Scientist: An arginine flanked by lysines and a glutamate marks the sheet our 89-residue minibinder is modelled against, on an SRPBCC domain-containing protein from a Pyrinomonadaceae bacterium.

The target is MSRTVNVPLANLYKAVANEKSRSSWLPEVGLVVRKATAHKSMRVTWKDGKTSLEINFLPKGDAKSQVVVQHSKLPDAKAAAKMKTFWGKALDQLRKSLGG

The starting design is GLEDFSDEQYEYYFGARAELLDLIEAGEVEEARRYFREFFGPFPRNFSEDFFREMKADLAEQFPGDPRAELILLAVEDAYREILDELNQ

Structure prediction before any mutation:
């Protein structure tokens, strides 16, 4: 699931990586950031302790950026479709919280 | 570059990145080679040499100074070169 936003890469990265900033658009707790490479990527264990997020960040010019979320290790295609809908809504909230 | 990918291409590429990272962490040299070949082999024209170089550098950055990761990335590069040779035949 991917969204392009009208903010610089550093602003998008902070909104995802910083726990306080993240809580405004993703209220889920118990996420474990296993690895983060500033402005590039995050590898996260989901709150279920079993599935993983692969979050990648791309510049789209000086004033635009893009986030790509892959929810991996889900048990079947039905679970994957459900989480794709969830991430679509969550990333729309992220875009709204950043002004666009 | 990555900035030109469609949403489907991003999902495809970053899914493969995650799997390669897992295989590198596990030290699975031959499995990483086979996965890379299986994943990238069908679509070699979608990935330039500059793109492969960037991908390899990105994967290496996740395992700085790790000789097992270095070995696996060499095996992945060998698979990439085999794919390129097949395109030229």
């Amino acid at each position: 699931m991917s969204r392009t936003v009208n903010v610089p890469l550093a602003n998008l990265y902070k909104a995802v990586a910083n726990e306080k900033s993240r809580s405004s658009w993703l209220p889920e707790v118990g996420l474990v950031v296993r690895k983060a490479t500033a402005h590039k990527s995050m590898r996260v264990t989901w709150k279920d302790g079993k599935t993983s997020l692969e979050i990648n960040f791309l510049p789209k010019g000086d004033a635009k950026s893009q986030v790509v979320v892959q929810h991996s290790k889900l048990p079947d295609a039905k679970a994957a479709a459900k989480m794709k809908t969830f991430w679509g809504k969550a990333l729309d909230q992220l875009r709204k919280s950043l002004g666009g | 570059g990555l900035e030109d990918f469609s949403d489907e291409q991003y999902e495809y590429y970053f899914g493969a990145r995650a799997e390669l990272l897992d295989l590198i962490e596990a030290g699975e040299v031959e499995e990483a080679r086979r996965y890379f070949r299986e994943f990238f082999g069908p679509f070699p024209r979608n990935f330039s040499e500059d793109f492969f170089r960037e991908m390899k550098a990105d994967l290496a950055e996740q395992f700085p100074g790790d000789p097992r990761a270095e070995l696996i990335l060499l095996a992945v590069e060998d698979a990439y070169r085999e794919i390129l040779d097949e395109l030229n035949q």

Colleague: Every structure and outcome here is computed, and none comes from an assay. The binder's first helix lies across the target's strands, with its opening loop near target K60 and its third helix near target K35 and K40. That arginine is target R43.

Scientist: Does the D58I variant hold on to the target more tightly?

Colleague: Seemingly not; its predicted grip loosens sharply. Binder D58, in the third helix, has no lasting target contact, yet with isoleucine the complex cannot be placed reliably. The contacts don't explain this.

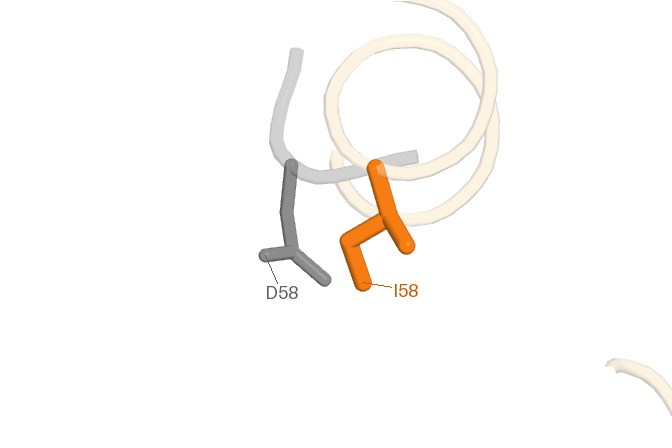
D58I, with no target residue near enough to draw; close-ups show old side chains gray, new ones orange and target residues blue. In every panel, a dashed line is a polar contact in that particular model; the text follows the consensus of the predictions, so the two can differ.

Scientist: Is Y10S with D58I a stronger or weaker binder than the start?

Colleague: Weaker, by prediction. Binder Y10, in the first helix, rests against target L58, Q66 and V68 and hydrogen-bonds to target K60. The variant has no dependable pose, though it falls less than D58I alone.

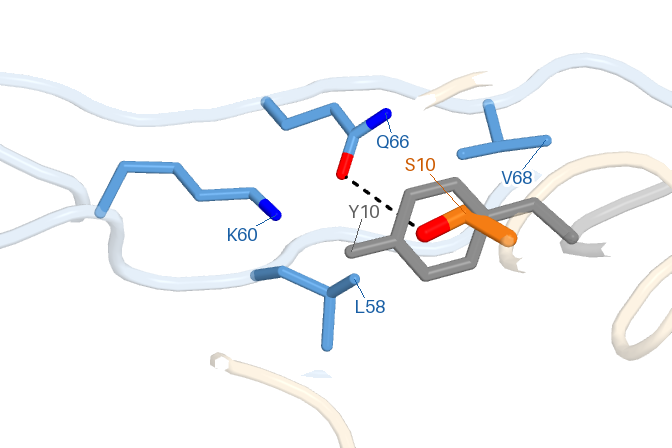
Y10S beside target L58, K60, Q66 and V68.

Scientist: Does D7E disrupt association with the target?

Colleague: Yes, predicted association is badly disrupted. Binder D7, early in the first helix, only grazes target S2 and Q66. Glutamate keeps the charge and adds a methylene, but without a trustworthy pose the cause stays unclear.

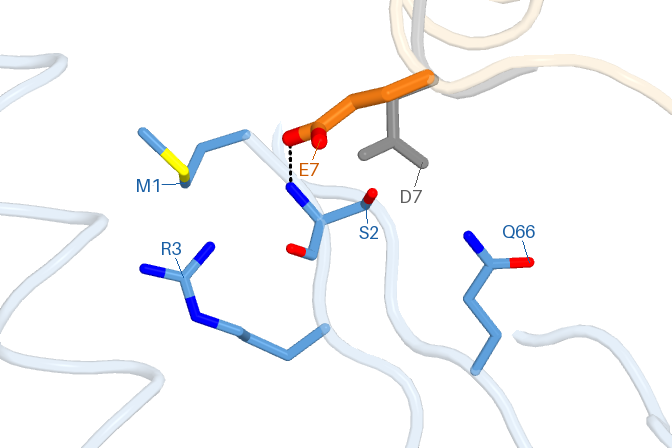
D7E near target M1, S2, R3 and Q66.

Scientist: Could Q62E weaken the interaction?

Colleague: Unlikely; it is predicted to stay similar. Binder Q62, in the third helix, lies against target K35 and hydrogen-bonds to target T37. Glutamate hydrogen-bonds to target K35, T37 and S41 and forms a salt bridge with K40. Meanwhile binder R17 trades target S41 for N56 and nears the positive K40, perhaps offsetting that bridge. The start remains the current lead.

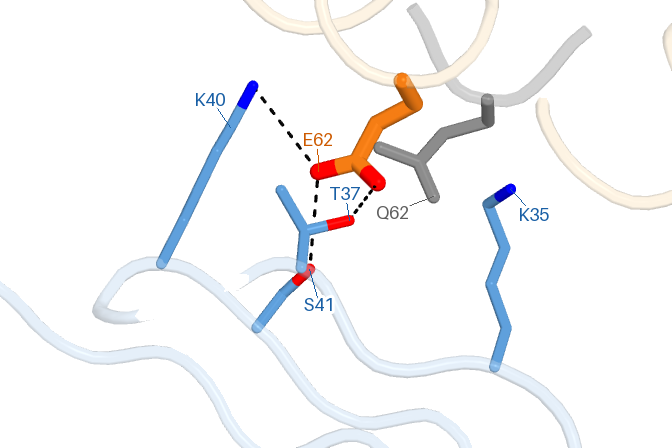
Q62E among target K35, T37, K40 and S41.

Scientist: I'm thinking about R17K with L21Y. Worth it?

Colleague: Probably not; binding is predicted to fall. In the first helix, binder R17 hydrogen-bonds to target S41, and binder L21 leans on target R43. A shorter cation or a bulky ring might fit poorly, but the pose is uncertain and neither mutation can be singled out.

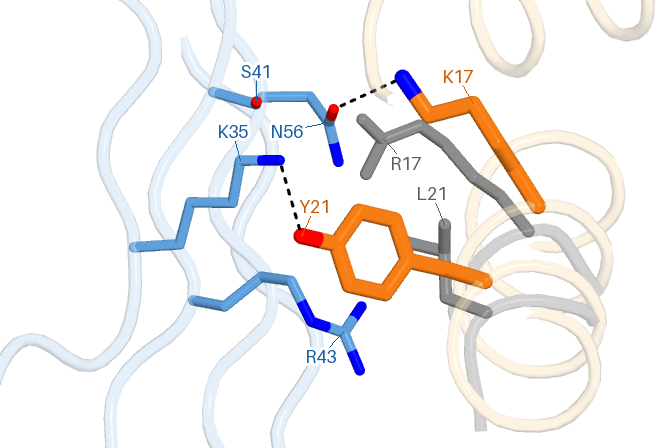
R17K and L21Y with target K35, S41, R43 and N56.

Scientist: Is Y10S with D50E an improvement over the current lead?

Colleague: Yes, a large predicted improvement. Serine gives up tyrosine's packing and its bond to target K60, and hydrogen-bonds to target Q66. The backbone of binder F5 now bonds to that lysine, binder E3 meets target P59, and binder E11 shifts its bond from the backbone of target M1 to that of S2. The smaller side chain may let the opening loop settle closer. Binder position 50, in the third helix, has no steady contact either way, but the credit belongs to the pair. Both carry forward as the current lead.

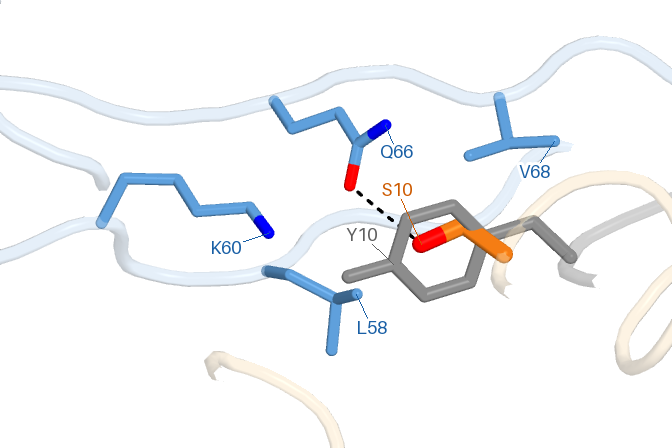
Y10S facing target L58, K60, Q66 and V68.

Scientist: Does adding L2I and E11V tighten the hold?

Colleague: Seemingly not; the modelled grip loosens greatly. In the opening loop, either residue at binder position 2 touches target L58. Valine keeps binder E11's backbone bond to target Q70 but loses its packing with target M1 and S2 and its hydrogen bonds to S2. That loss is the likelier cause, though it isn't isolated.

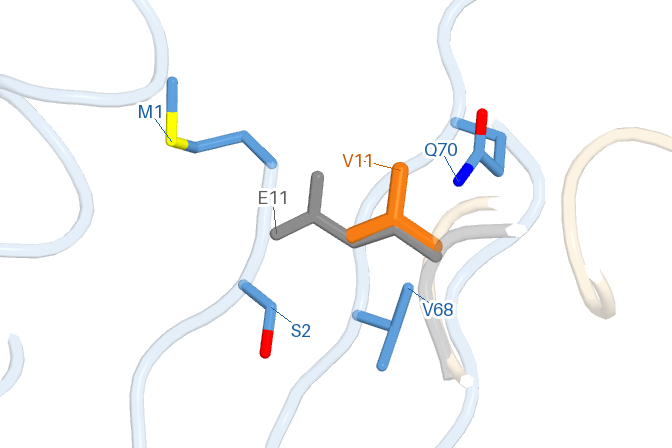
E11V with target M1, S2, V68 and Q70.

Scientist: Is Q62E stronger or weaker when made on this lead?

Colleague: Much weaker, the prediction says. Here binder Q62 lies against target K35 and R43. Glutamate forms salt bridges with both, but binder E61 loses its backbone bond to target K35. Since the same mutation is neutral on the starting design, its effect seems to depend on how the third helix sits.

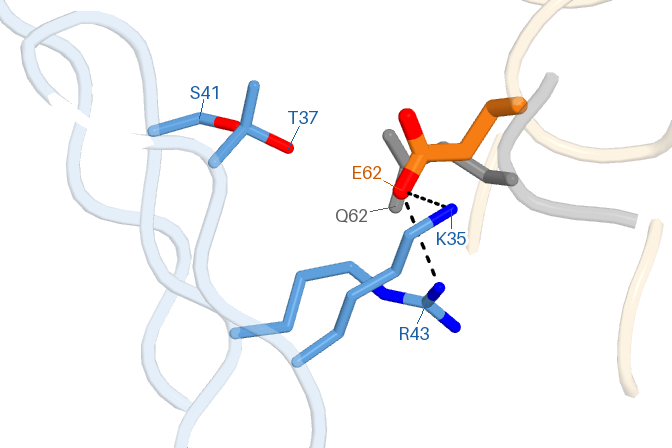
Q62E near target K35, T37, S41 and R43.

Scientist: Does R17D disrupt association?

Colleague: Yes, severely, in the prediction. In the current lead, binder R17 forms a salt bridge with target E54. No reliable pose emerges for aspartate, which would plausibly turn that attraction into repulsion.

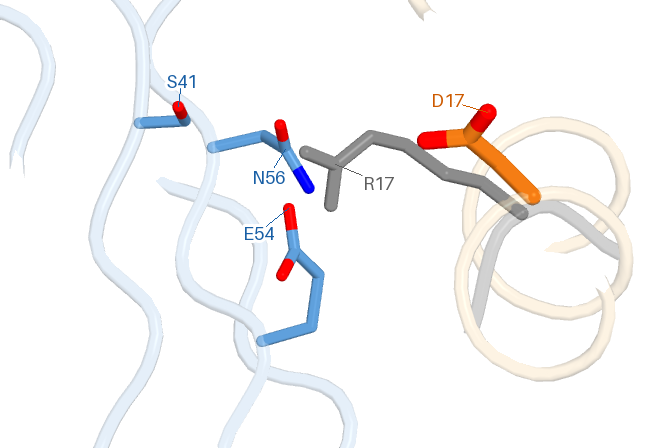
R17D beside target S41, E54 and N56.

Scientist: Could L21M with D22A weaken the interaction?

Colleague: Yes, a large weakening is expected. Methionine keeps binder L21's contact with target E54 and also reaches target R43. Alanine still touches target K73 and removes a like charge near E54, but loses binder D22's hydrogen bond to target S72. Binder R17's salt bridge goes too. Those polar losses may outweigh the added packing.

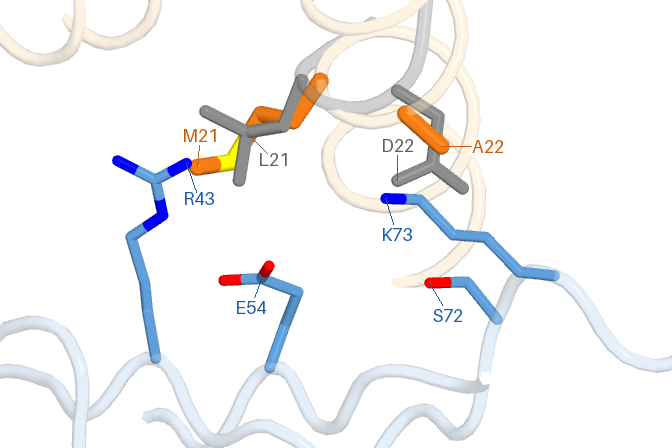
L21M and D22A with target R43, E54, S72 and K73.

Scientist: What about L21I alone? Worth it?

Colleague: Probably not; binding is predicted to fall steeply. The side chain moves from target E54 to R43, and binder Q62 loses contact with target K35. Isoleucine branches nearer the backbone, which may suit this helical position less well.

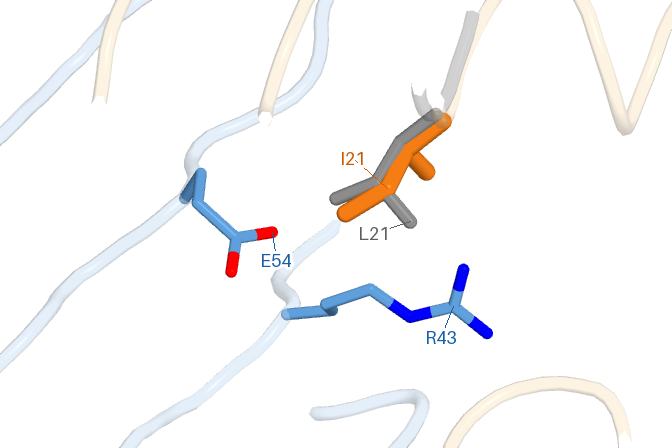
L21I beside target R43 and E54.

Scientist: Is E25Q an improvement?

Colleague: No, it's a big predicted step backward. Binder E25, in the first helix, forms salt bridges with target R43 and K73. Glutamine has a similar shape but yields no convincing pose, suggesting that the charge matters.

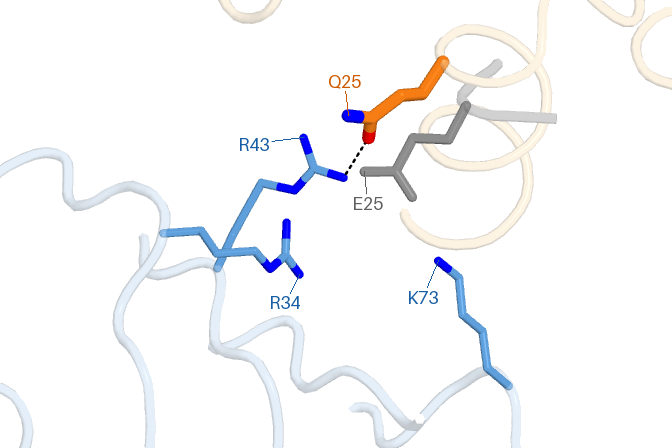
E25Q near target R34, R43 and K73.

Scientist: Does the R17H variant hold on more tightly?

Colleague: Seemingly not; its computed grip loosens. Histidine touches and hydrogen-bonds to target E54, but the salt bridge disappears, as does binder L21's contact there. A shorter, mostly neutral side chain seems only a partial substitute.

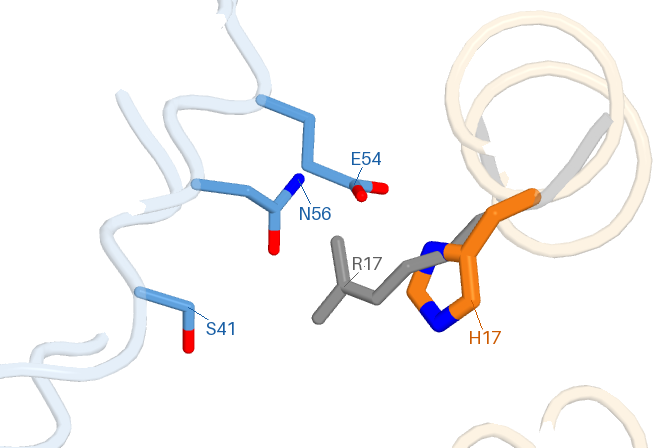
R17H with target S41, E54 and N56.

Scientist: Is L2E with D22N stronger or weaker than the current lead?

Colleague: Weaker, as modelled. Binder position 2 still touches target L58, and asparagine keeps aspartate's contacts with target S72 and K73 without the like charge near target E54. Binder E61 loses its backbone bond to target K35, but the local contacts don't explain the decline.

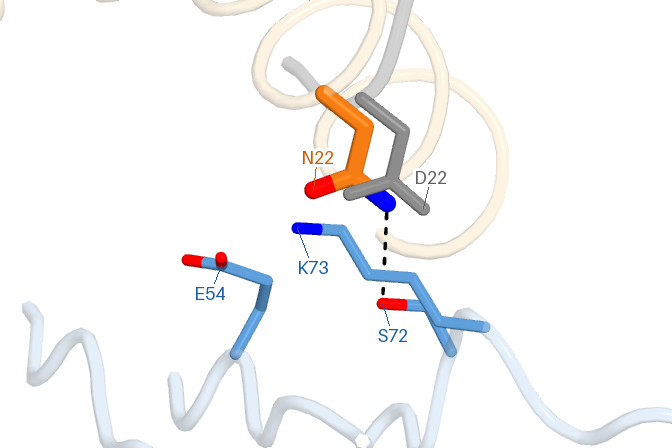
D22N beside target E54, S72 and K73.

Scientist: Does G15H disrupt association?

Colleague: Yes, predicted association suffers heavily. Binder G15, in the first helix, just brushes target Q70, whereas histidine presses against it and hydrogen-bonds to it. However, binder L21, E25 and Q62 lose contacts with target E54, K73 and R43, respectively. The added bulk may shift the helix.

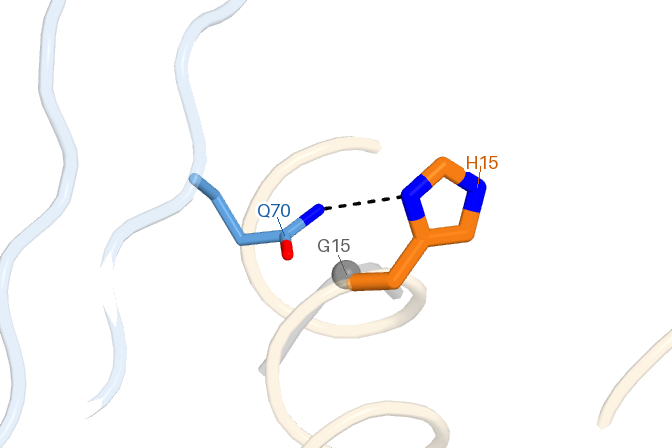
G15H next to target Q70.

Scientist: Could A18E with F63Y weaken the interaction?

Colleague: Yes, it is predicted to weaken greatly, with no dependable pose. Binder A18, in the first helix, nestles against target E54 and Q70, while binder F63, in a loop, skims target R43. Glutamate could crowd and repel target E54, though the tyrosine may contribute too.

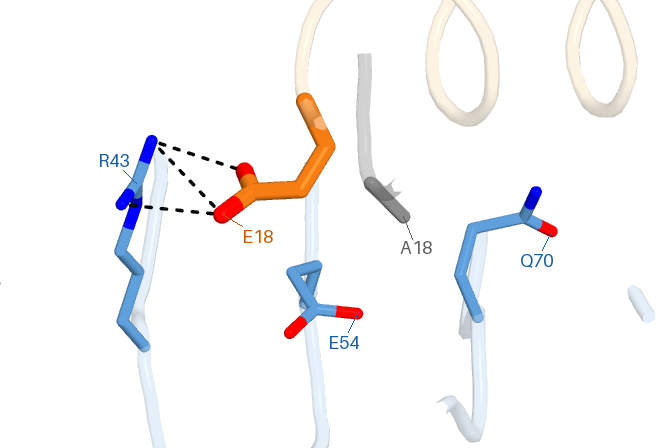
A18E among target R43, E54 and Q70.

Scientist: I'm thinking about F5L. Worth it?

Colleague: Probably, yes. A gain in binding is predicted, so it joins the current lead. In the opening loop, leucine keeps phenylalanine's backbone hydrogen bond to target K60, while binder E3 loses its contact with target P59. These contacts don't account for the gain.

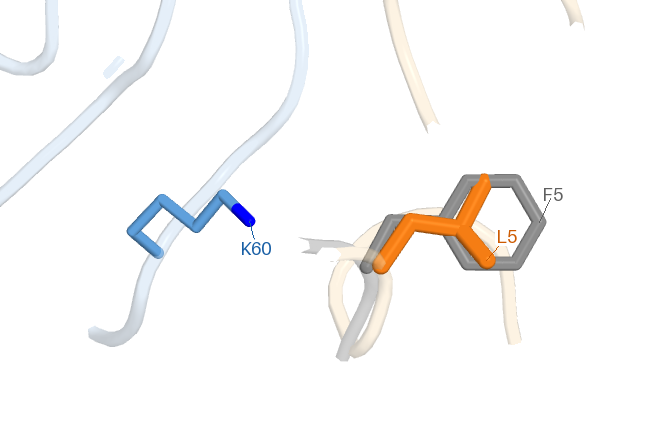
F5L beside target K60.

Scientist: Which design comes out best overall?

Colleague: The one with F5L, Y10S and D50E. It is predicted to bind far better than the start, with a confidently modelled interface.

Its sequence is GLEDLSDEQSEYYFGARAELLDLIEAGEVEEARRYFREFFGPFPRNFSEEFFREMKADLAEQFPGDPRAELILLAVEDAYREILDELNQ

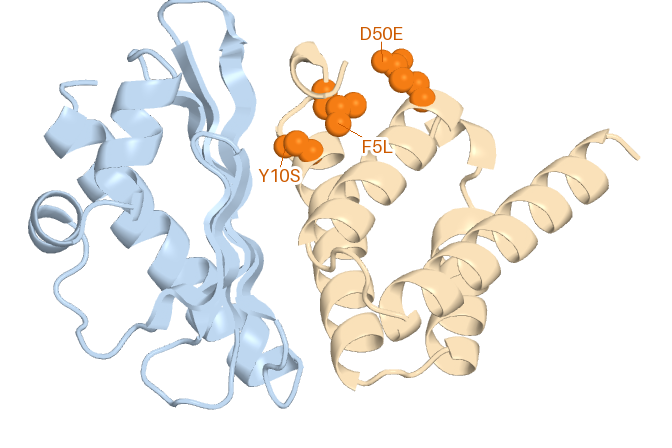
The final complex, with the target pale blue, the binder pale orange and the side chains changed by F5L, Y10S and D50E as orange spheres.

Scientist: So what does this target want from a binder?

Colleague: The predictions favor a helix that matches the sheet's charges: an acid at binder 25 for target R34, R43 and K73, and arginine at binder 17 for target E54. Binder L2 and F14 cover target L58, with F14 also on target V68, and binder L21 lies over target R43 and E54. Hydrogen bonds run from binder S10 to target Q66, binder E11 to target S2, binder D22 to target S72, and the opening loop's backbone to target K60. Binder E61 and Q62 add contacts around target K35, K40 and R43.

They also favor leucine at binder 5, serine at 10 together with glutamate at 50, and keeping 15 and probably 18 small. They disfavor removing the charge at binder 17 or 25, isoleucine at 21 or 58, and lengthening D7. An added salt bridge or hydrogen bond is no assurance of better predicted binding, especially when existing contacts give way to it.